Designing a nanobody against a Clostridioides difficile nucleoside phosphorylase

The target is the pyrimidine/purine nucleoside phosphorylase of Clostridioides difficile: MSEFKNVTAVKKANVYFDGKVSSRVIILPNGERKTLGLMLPGEYTFSTREEEIMEMLAGSMDVKLPGSNEFVTYKEGQKFNVPSDSSFDLKVNEVVDYCCSYIAD

The starting binder is a nanobody (VHH): QVQLVESGGGMVQPGGSLRLSCAASGFTIDDYAMSWVRRAPGKGPEWVSTIYAGEGALSYADSVKGRFTISRDNAKNTLYLQMNSLKPEDTALYYCTASSDRGSGYSLEVMDYWGQGTQVTVSS

Structure prediction before any mutation:
């Protein structure tokens, strides 16, 4: 699906790392929260509260997941899960576009 | 009434570890960019690390990357700094700070609230 219809868009963006990463919260008609984000080239670390599903919408990046010593490349069309209450590291070598979904415990 | 109270400082040998805590009251830490800032003897304030509101983006000063880990416990409204592989250069008074500003968590002028600090001393 290339679009979400009839969503509530939160007007104020999330902005991180002096603007190199930004995202927008949307609320689907069923109440589900997602974030649509953009990352410029750089190295980033994110923590999680809820389990997350990261969907690559454009570009590619290398990801080191919790419990791993290795970076794995994810590109457009791929998804990966990040456990709750953890963190993961990113190496972003080109502009990346993503959708993040949150899984309640 | 906003209050930030740091604890967990102390004396440790080089290579040792400490975990700092910052108990917050009067606001919800999850709504703020929370940071650690330190002041070494004879130096001005130095930003150490930030955990942002929202998606929990993390940022570290180059001097502490790979050794320090910032985290928060929203149920306890408490910010943490796990400090490993401590060096004499890490000796400083460590402050917990909060900012409602976004994106510029590196900048000391955007920090709305400051604790009184907890002393960390790394020496033989």
């Amino acid at each position: 699906m290339s679009e979400f219809k009839n969503v509530t868009a939160v007007k104020k963006a999330n902005v991180y790392f002096d603007g190199k990463v930004s995202s927008r919260v949307i609320i689907l008609p069923n109440g589900e929260r997602k974030t649509l984000g953009l990352m410029l080239p750089g190295e980033y670390t994110f923590s999680t509260r809820e389990e997350e599903i990261m969907e690559m919408l454009a570009g590619s990046m290398d990801v080191k997941l919790p419990g791993s010593n290795e970076f794995v490349t994810y590109k457009e069309g791929q998804k990966f899960n990040v456990p709750s209450d953890s963190s993961f590291d990113l190496k972003v070598n080109e502009v990346v576009d993503y959708c993040c979904s949150y899984i309640a415990d | 009434q906003v209050q930030l109270v740091e604890s967990g400082g102390g004396m440790v040998q080089p290579g040792g570890s400490l975990r700092l805590s910052c108990a917050a009251s009067g606001f919800t830490i999850d709504d703020y960019a929370m940071s650690w800032v330190r002041r070494a003897p004879g130096k001005g304030p130095e930003w150490v690390s930030t955990i942002y509101a929202g998606e929990g983006a993390l940022s570290y000063a180059d001097s502490v990357k790979g050794r320090f880990t910032i985290s928060r416990d929203n149920a306890k409204n408490t910010l943490y700094l796990q400090m490993n592989s401590l060096k004499p250069e890490d000796t400083a008074l460590y402050y917990c700070t909060a900012s409602s500003d976004r994106g510029s968590g590196y900048s000391l002028e955007v920090m709305d609230y400051w604790g009184q600090g907890t002393q960390v001393t790394v020496s033989s």

The site consists of several target strands and their neighboring loops. The binder's CDR2 runs alongside target Thr45 to Ser47 and reaches across to Tyr16 and Phe17. Its CDR3 meets target Lys12, Val15 and Asp18, while Asp30 in CDR1 forms a salt bridge with target Arg49. Numbering is sequential along each chain and follows no antibody scheme. All structures and outcomes here are computed, and none is measured. Each variant is built on the best design so far and compared with it.

Binder Ala57 rests against target Tyr16, Phe17 and Phe46, and binder Leu58 pairs its backbone with that of target Thr45. What does Ala57Pro/Leu58Pro do?

Result: A large predicted loss, with no reliable bound structure. Proline lacks an amide hydrogen and restricts the backbone, so it plausibly disrupts this strand-like pairing, though neither replacement can be blamed alone.

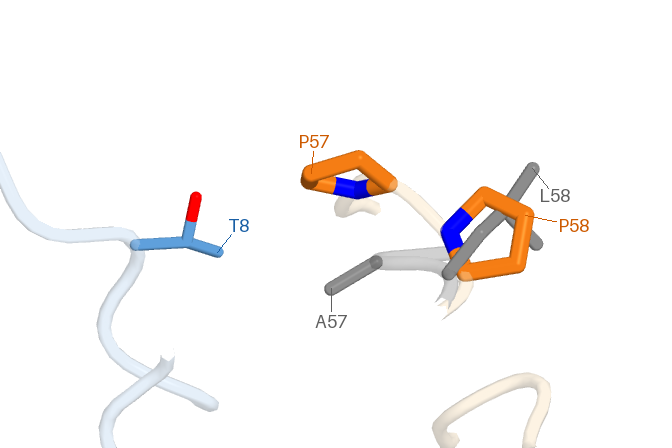
Ala57Pro/Leu58Pro near target Thr8, with the old binder overlaid on the new pose; in close-ups, old side chains are gray, new ones orange and target residues blue. These views use one predicted model apiece and draw its polar contacts as dashes; the text goes by what most predictions agree on, which may be fewer bonds.

Binder Gly56 hydrogen bonds through its backbone to target Ser47. How does Gly56Ser fare?

Result: The replacement is computed to be unfavorable, and the binder's placement becomes uncertain. With no dependable contacts to inspect, the cause remains open.

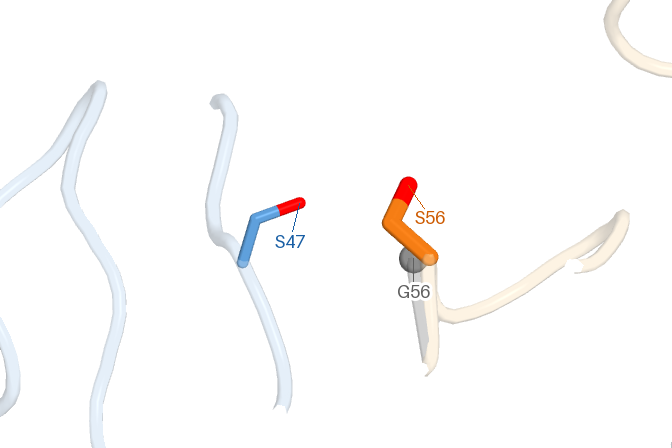
Gly56Ser beside target Ser47.

Take the same Gly56, bonded to target Ser47, along with Ser107 in CDR3, which has no consistent partner. What follows from Gly56Tyr/Ser107Arg?

Result: The pair is predicted to improve binding, and both replacements are carried forward. Tyr56 keeps the backbone bonds and lays its ring against target Ser47 and Arg49, while Arg107 grazes target Asp18. Binder Asp30 loses its salt bridge. Either added packing or charge attraction could account for the gain.

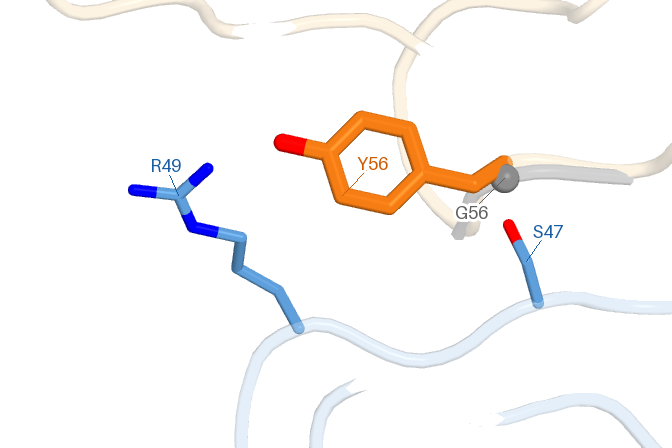
Gly56Tyr with target Ser47 and Arg49.

What if Tyr56Gly takes that ring away from target Ser47 and Arg49, leaving binder Arg107 in place?

Result: Predicted binding is about the same, and Tyr56 stays. Glycine preserves the backbone bonds, and binder Asp30 regains its bridge to target Arg49, although binder Arg72 now brings a like charge close by. Because this variant differs from the start only by Ser107Arg, the arginine probably supplies much of the earlier gain, perhaps through attraction to target Asp18.

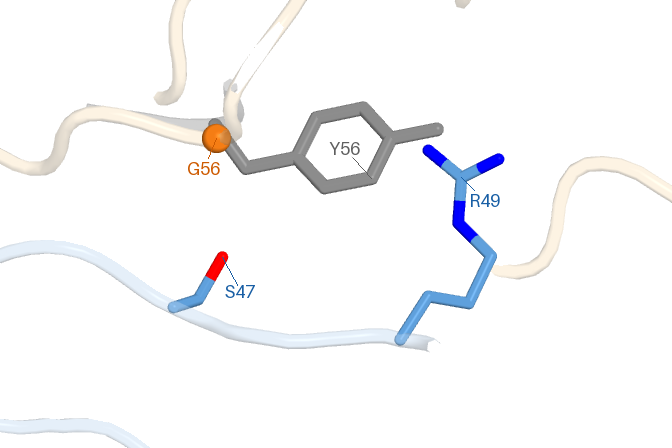
Tyr56Gly with target Ser47 and Arg49.

Besides pairing its backbone with the target, binder Leu58 lies over target Thr45 and Ser47. What is the effect of Leu58Trp?

Result: It is expected to reduce affinity greatly, and no trustworthy pose emerges. The bulky indole may be unable to fit while the backbones stay close enough to pair.

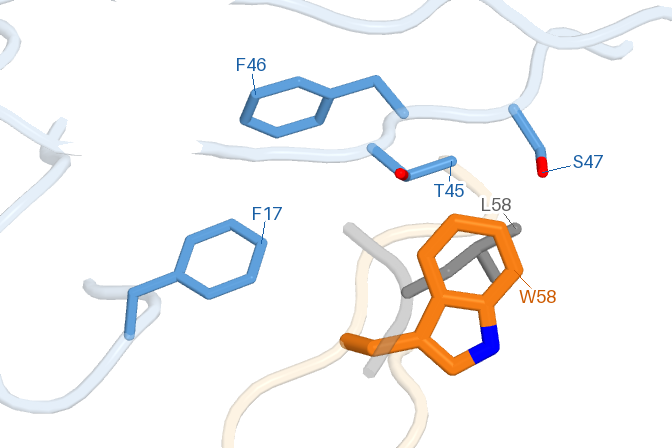
Leu58Trp with target Phe17, Thr45, Phe46 and Ser47.

Binder Glu55, in CDR2, hydrogen bonds to target Tyr16, Ser23, Thr35 and Tyr98 and leans on target Phe46. What happens when Glu55Arg reverses its charge?

Result: The variant underperforms in silico. Arg55 forms a salt bridge with target Glu52 and a hydrogen bond to target Tyr102, but gives up glutamate's side-chain bonds. A cluster of hydroxyl groups seems better served by a carboxylate, which can accept hydrogen bonds from several directions.

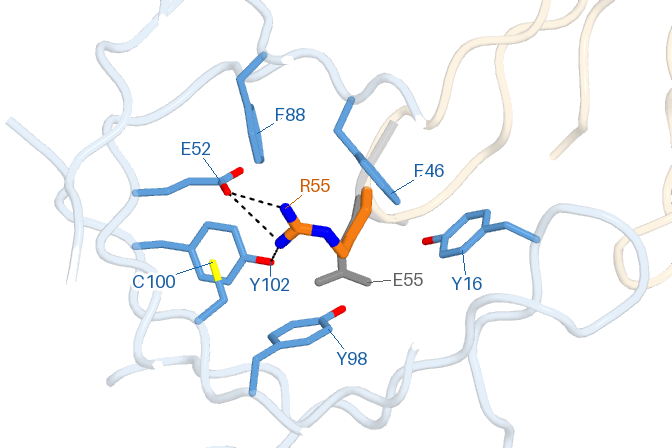
Glu55Arg among target Tyr16, Phe46, Glu52, Tyr98 and Tyr102.

With binder Glu55 in that hydroxyl cluster and binder Tyr56 against target Ser47 and Arg49, how does Glu55Ser/Tyr56Ile compare?

Result: It is predicted to impair binding severely, leaving no well-defined complex. Serine is probably too short to span the cluster, and branched isoleucine may disturb the backbone pairing, but the effects cannot be separated.

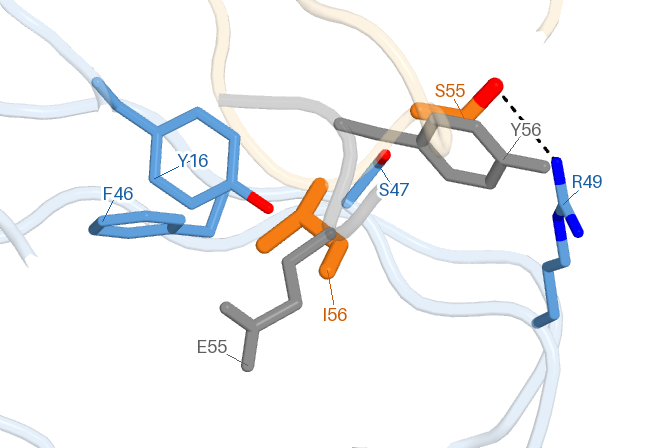
Glu55Ser/Tyr56Ile with target Tyr16, Phe46, Ser47 and Arg49, the old binder overlaid on the new pose.

Binder Tyr56 covers target Ser47 and Arg49, and binder Ala57 sits among target Tyr16, Phe17 and Phe46. What does removing both side chains with Tyr56Gly/Ala57Gly do?

Result: The change is computed to be roughly neutral and is not kept. The backbone bonds to target Ser47 survive, while Gly57 only skims the aromatic rings. Binder Glu55 loses its side-chain bonds to target Tyr16 and Ser23 but gains a salt bridge to target Arg33. Binder Asp30 again pairs with target Arg49, and binder Tyr52 bonds to the backbone of target Phe17, so gains may offset losses.

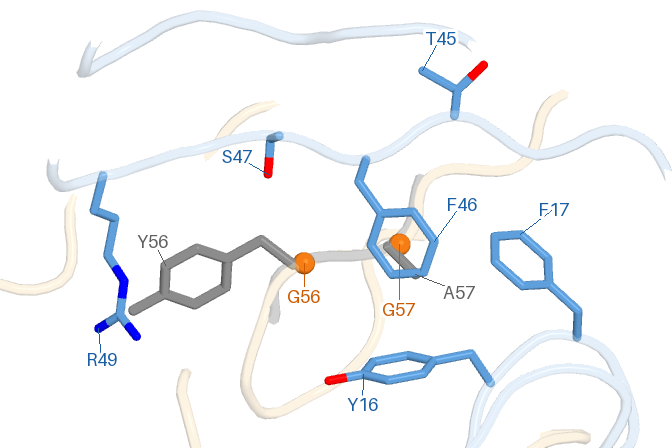
Tyr56Gly/Ala57Gly with target Tyr16, Phe17, Phe46, Ser47 and Arg49.

Suppose Glu55Arg/Ala57Gly replaces both the carboxylate in the target's hydroxyl cluster and the methyl among its aromatic rings. Which way does the prediction move?

Result: Probably a predicted loss. Arg55 again reaches target Glu52, Gly57 makes only light contact, and binder Tyr56 loses a hydrogen bond to target Ser47 and its contact with target Arg49. Given Glu55Arg alone, the missing glutamate is the likelier cause.

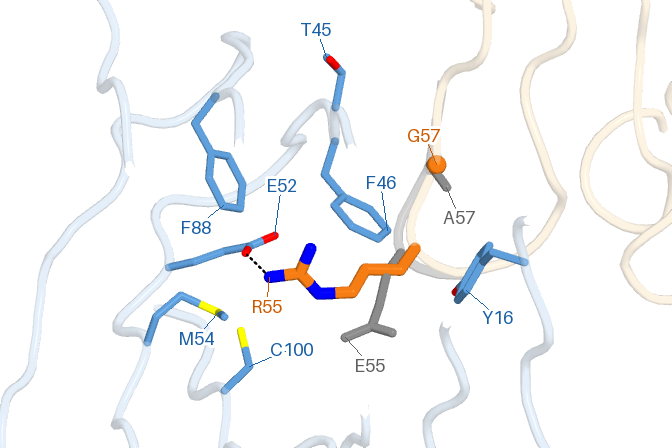
Glu55Arg/Ala57Gly with target Tyr16, Thr45, Phe46 and Glu52.

The methyl of binder Ala57 touches target Tyr16, Phe17 and Phe46. What comes of enlarging it with Ala57Val?

Result: This is computed to be strongly unfavorable, and the binder finds no convincing position. Although the surroundings are hydrophobic, they probably leave too little room for a side chain that branches so near the backbone.

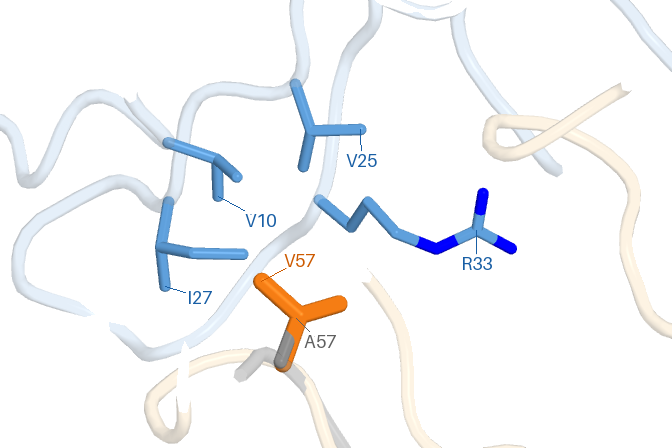
Ala57Val with target Val10, Val25, Ile27 and Arg33, the old binder overlaid on the new pose.

Return to binder Glu55 and its bonds to target Tyr16, Ser23, Thr35 and Tyr98. How does Glu55Tyr perform there?

Result: It is expected to reduce affinity. Tyr55 contacts target Tyr16 and Phe46 and hydrogen bonds to target Glu52 and Tyr102. As with arginine, the new partners apparently do not make up for the carboxylate's network.

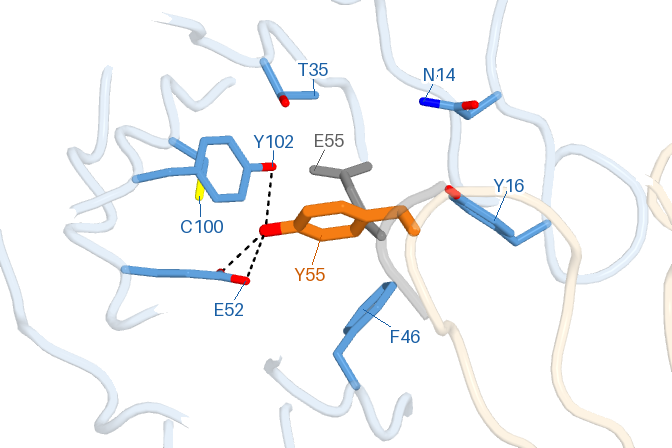
Glu55Tyr among target Tyr16, Thr35, Phe46, Glu52 and Tyr102.

In CDR3, binder Ser104 has only a glancing contact with target Asp18. What does Ser104Phe bring?

Result: A predicted loss. Phe104 settles against target Val15, and binder Asp30 recovers its salt bridge, but target Asp18 loses its backbone bond with binder Gly103 and its packing with binder Tyr106. The ring may win its hydrophobic contact by drawing the loop away from that aspartate.

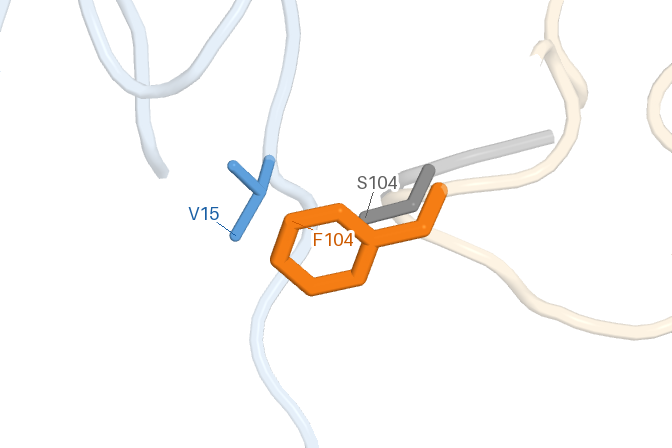
Ser104Phe beside target Val15, the old binder overlaid on the new pose.

Next door, binder Gly103 bonds backbone to backbone with target Asp18. What happens with Gly103Asn?

Result: The variant probably underperforms in silico. Asn103 touches target Val15 and hydrogen bonds to its backbone, while the bond to target Asp18 disappears. The exchange may not repay the cost of removing water from a polar amide.

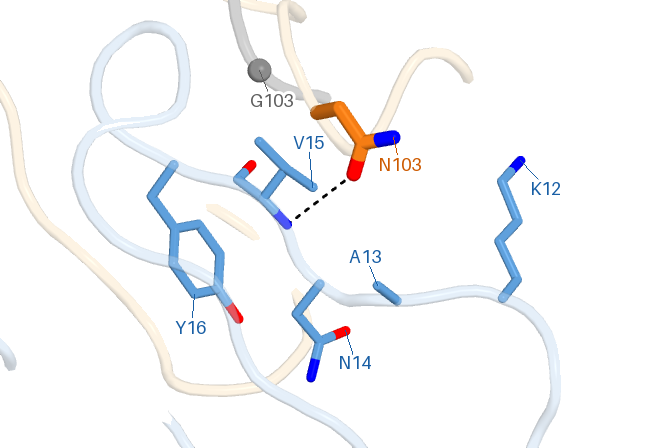
Gly103Asn with target Lys12 through Tyr16.

And if that same glycine, bonded to target Asp18, takes a hydrophobic side chain through Gly103Leu?

Result: Expected affinity is essentially unchanged, and Gly103 stays. Leu103 also gives up the backbone bond and meets target Val15. That bond thus appears replaceable, with leucine perhaps compensating better than asparagine against a nonpolar neighbor.

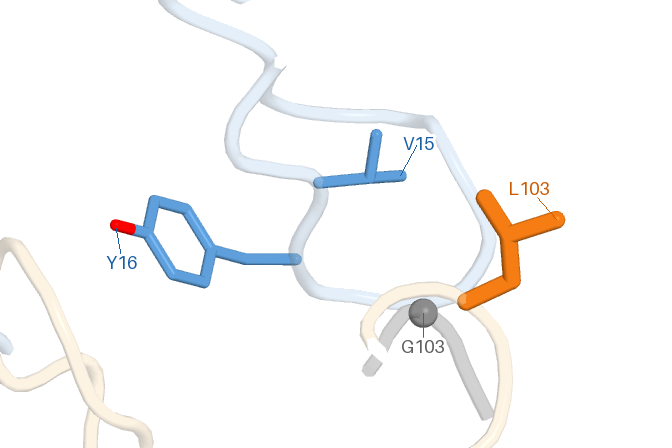
Gly103Leu with target Val15 and Tyr16.

Back in CDR2, binder Gly54 only brushes target Asn14 and Tyr16. What is the effect of Gly54Tyr?

Result: It is expected to enhance affinity and joins the best design so far. Tyr54 rests on target Asn14, and binder Tyr52 gains a hydrogen bond to the backbone of target Phe17. The ring likely covers available surface without displacing existing contacts.

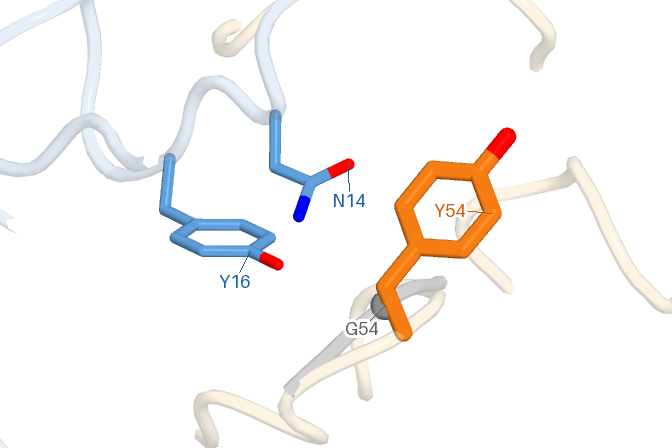
Gly54Tyr with target Asn14 and Tyr16.

Binder Tyr52 now has that bond and lies against target Tyr16 and Phe17, while binder Tyr106 touches and hydrogen bonds to target Asp18. How does Tyr52Phe/Tyr106Lys fare?

Result: The pair is predicted to impair binding. Phe52 retains contact with target Tyr16 but has no hydroxyl to bond with, and Lys106 finds no lasting partner despite the nearby negative charge. Binder Gly103 also loses its bond to target Asp18. Either tyrosine, or both, may matter.

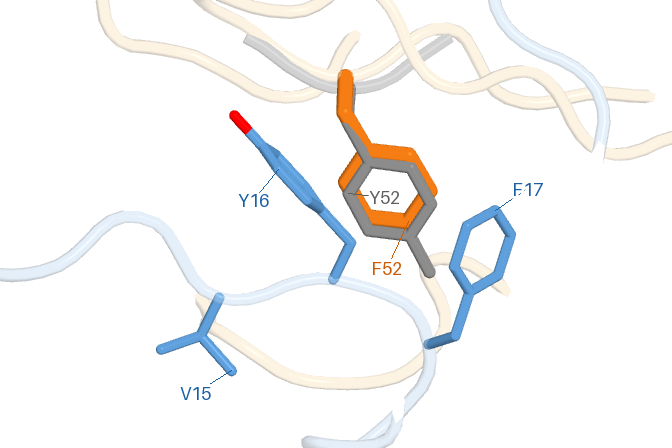
Tyr52Phe with target Val15, Tyr16 and Phe17.

Binder Ala57 still sits among the target's aromatic rings, and binder Gly103 now bonds to the backbone of target Phe17 and Asp18. What follows from Ala57Trp/Gly103Arg?

Result: The variant underperforms in silico by a wide margin. Trp57 keeps the aromatic neighbors and reaches target Val21, Met39, Tyr44 and Leu90, while Arg103 trades its backbone bonds for contact with target Val15. Binder Tyr52 loses its hold on target Phe17, and binder Glu55 its backbone bond to target Tyr16. The added bulk seems to cost well-placed hydrogen bonds, though neither replacement is tested alone.

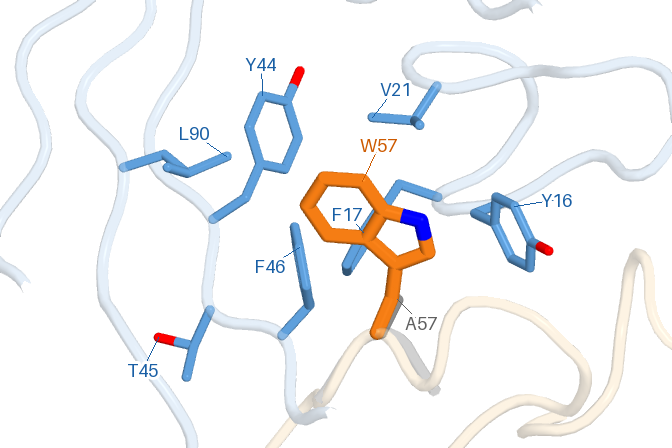
Ala57Trp among target Tyr16, Phe17, Val21, Tyr44, Phe46 and Leu90.

Binder Ser59, in CDR2, scarcely reaches target Phe17. What does Ser59Met do?

Result: A predicted gain, and the replacement is kept. Met59 lies against target Phe17, whose aromatic ring probably suits a long, flexible, nonpolar side chain better than a short polar one.

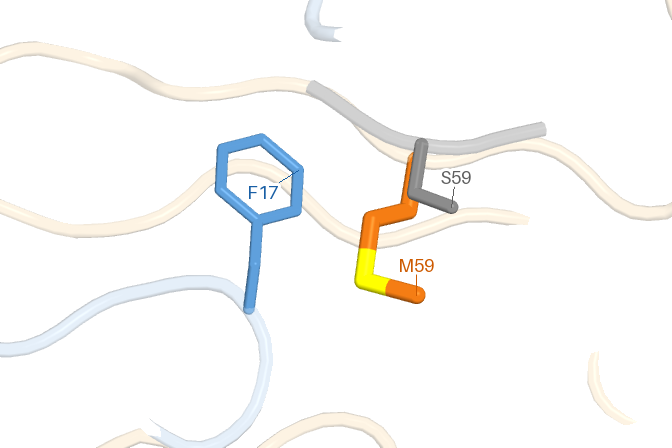
Ser59Met beside target Phe17.

The best design overall carries Gly54Tyr/Gly56Tyr/Ser59Met/Ser107Arg and far outperforms the start in silico. Its sequence is: QVQLVESGGGMVQPGGSLRLSCAASGFTIDDYAMSWVRRAPGKGPEWVSTIYAYEYALMYADSVKGRFTISRDNAKNTLYLQMNSLKPEDTALYYCTASSDRGSGYRLEVMDYWGQGTQVTVSS

In its confidently predicted interface, CDR2 pairs with the target strand at Thr45 and Ser47. CDR3 gathers around target Asp18, with hydrogen bonds from binder Gly103, Ser104 and Tyr106 and a salt bridge from binder Arg107.

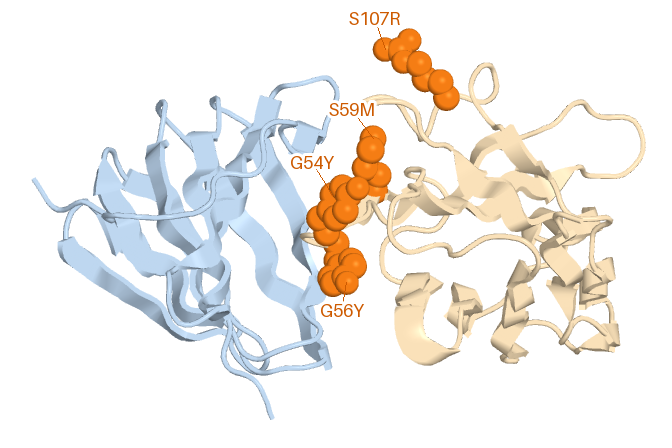
The whole final complex, with the target pale blue, the binder pale orange and the side chains that differ from the start as orange spheres.

What, then, does this target want from a binder? The predictions favor a CDR2 whose backbone at positions 56 and 58 stays paired with the target strand, with glutamate at 55 in the hydroxyl cluster, a small residue such as alanine at 57, and leucine at 58. Position 56 accepts glycine or tyrosine. Around this core, they favor extending side chains where contact is light, with tyrosine at 54 against target Asn14 and methionine at 59 against target Phe17. They also favor keeping binder Tyr52 and Tyr106, judged as a pair, and offering target Asp18 a serine at 104 and an arginine at 107. Binder position 103 accepts glycine or leucine, while asparagine is probably less suitable.

The predictions argue against prolines at binder positions 57 and 58 together, valine at 57, tryptophan at 58, serine at 56, arginine or tyrosine at 55, and phenylalanine at 104. In these models, a new contact tends to help when it leaves the existing hydrogen bonds in place.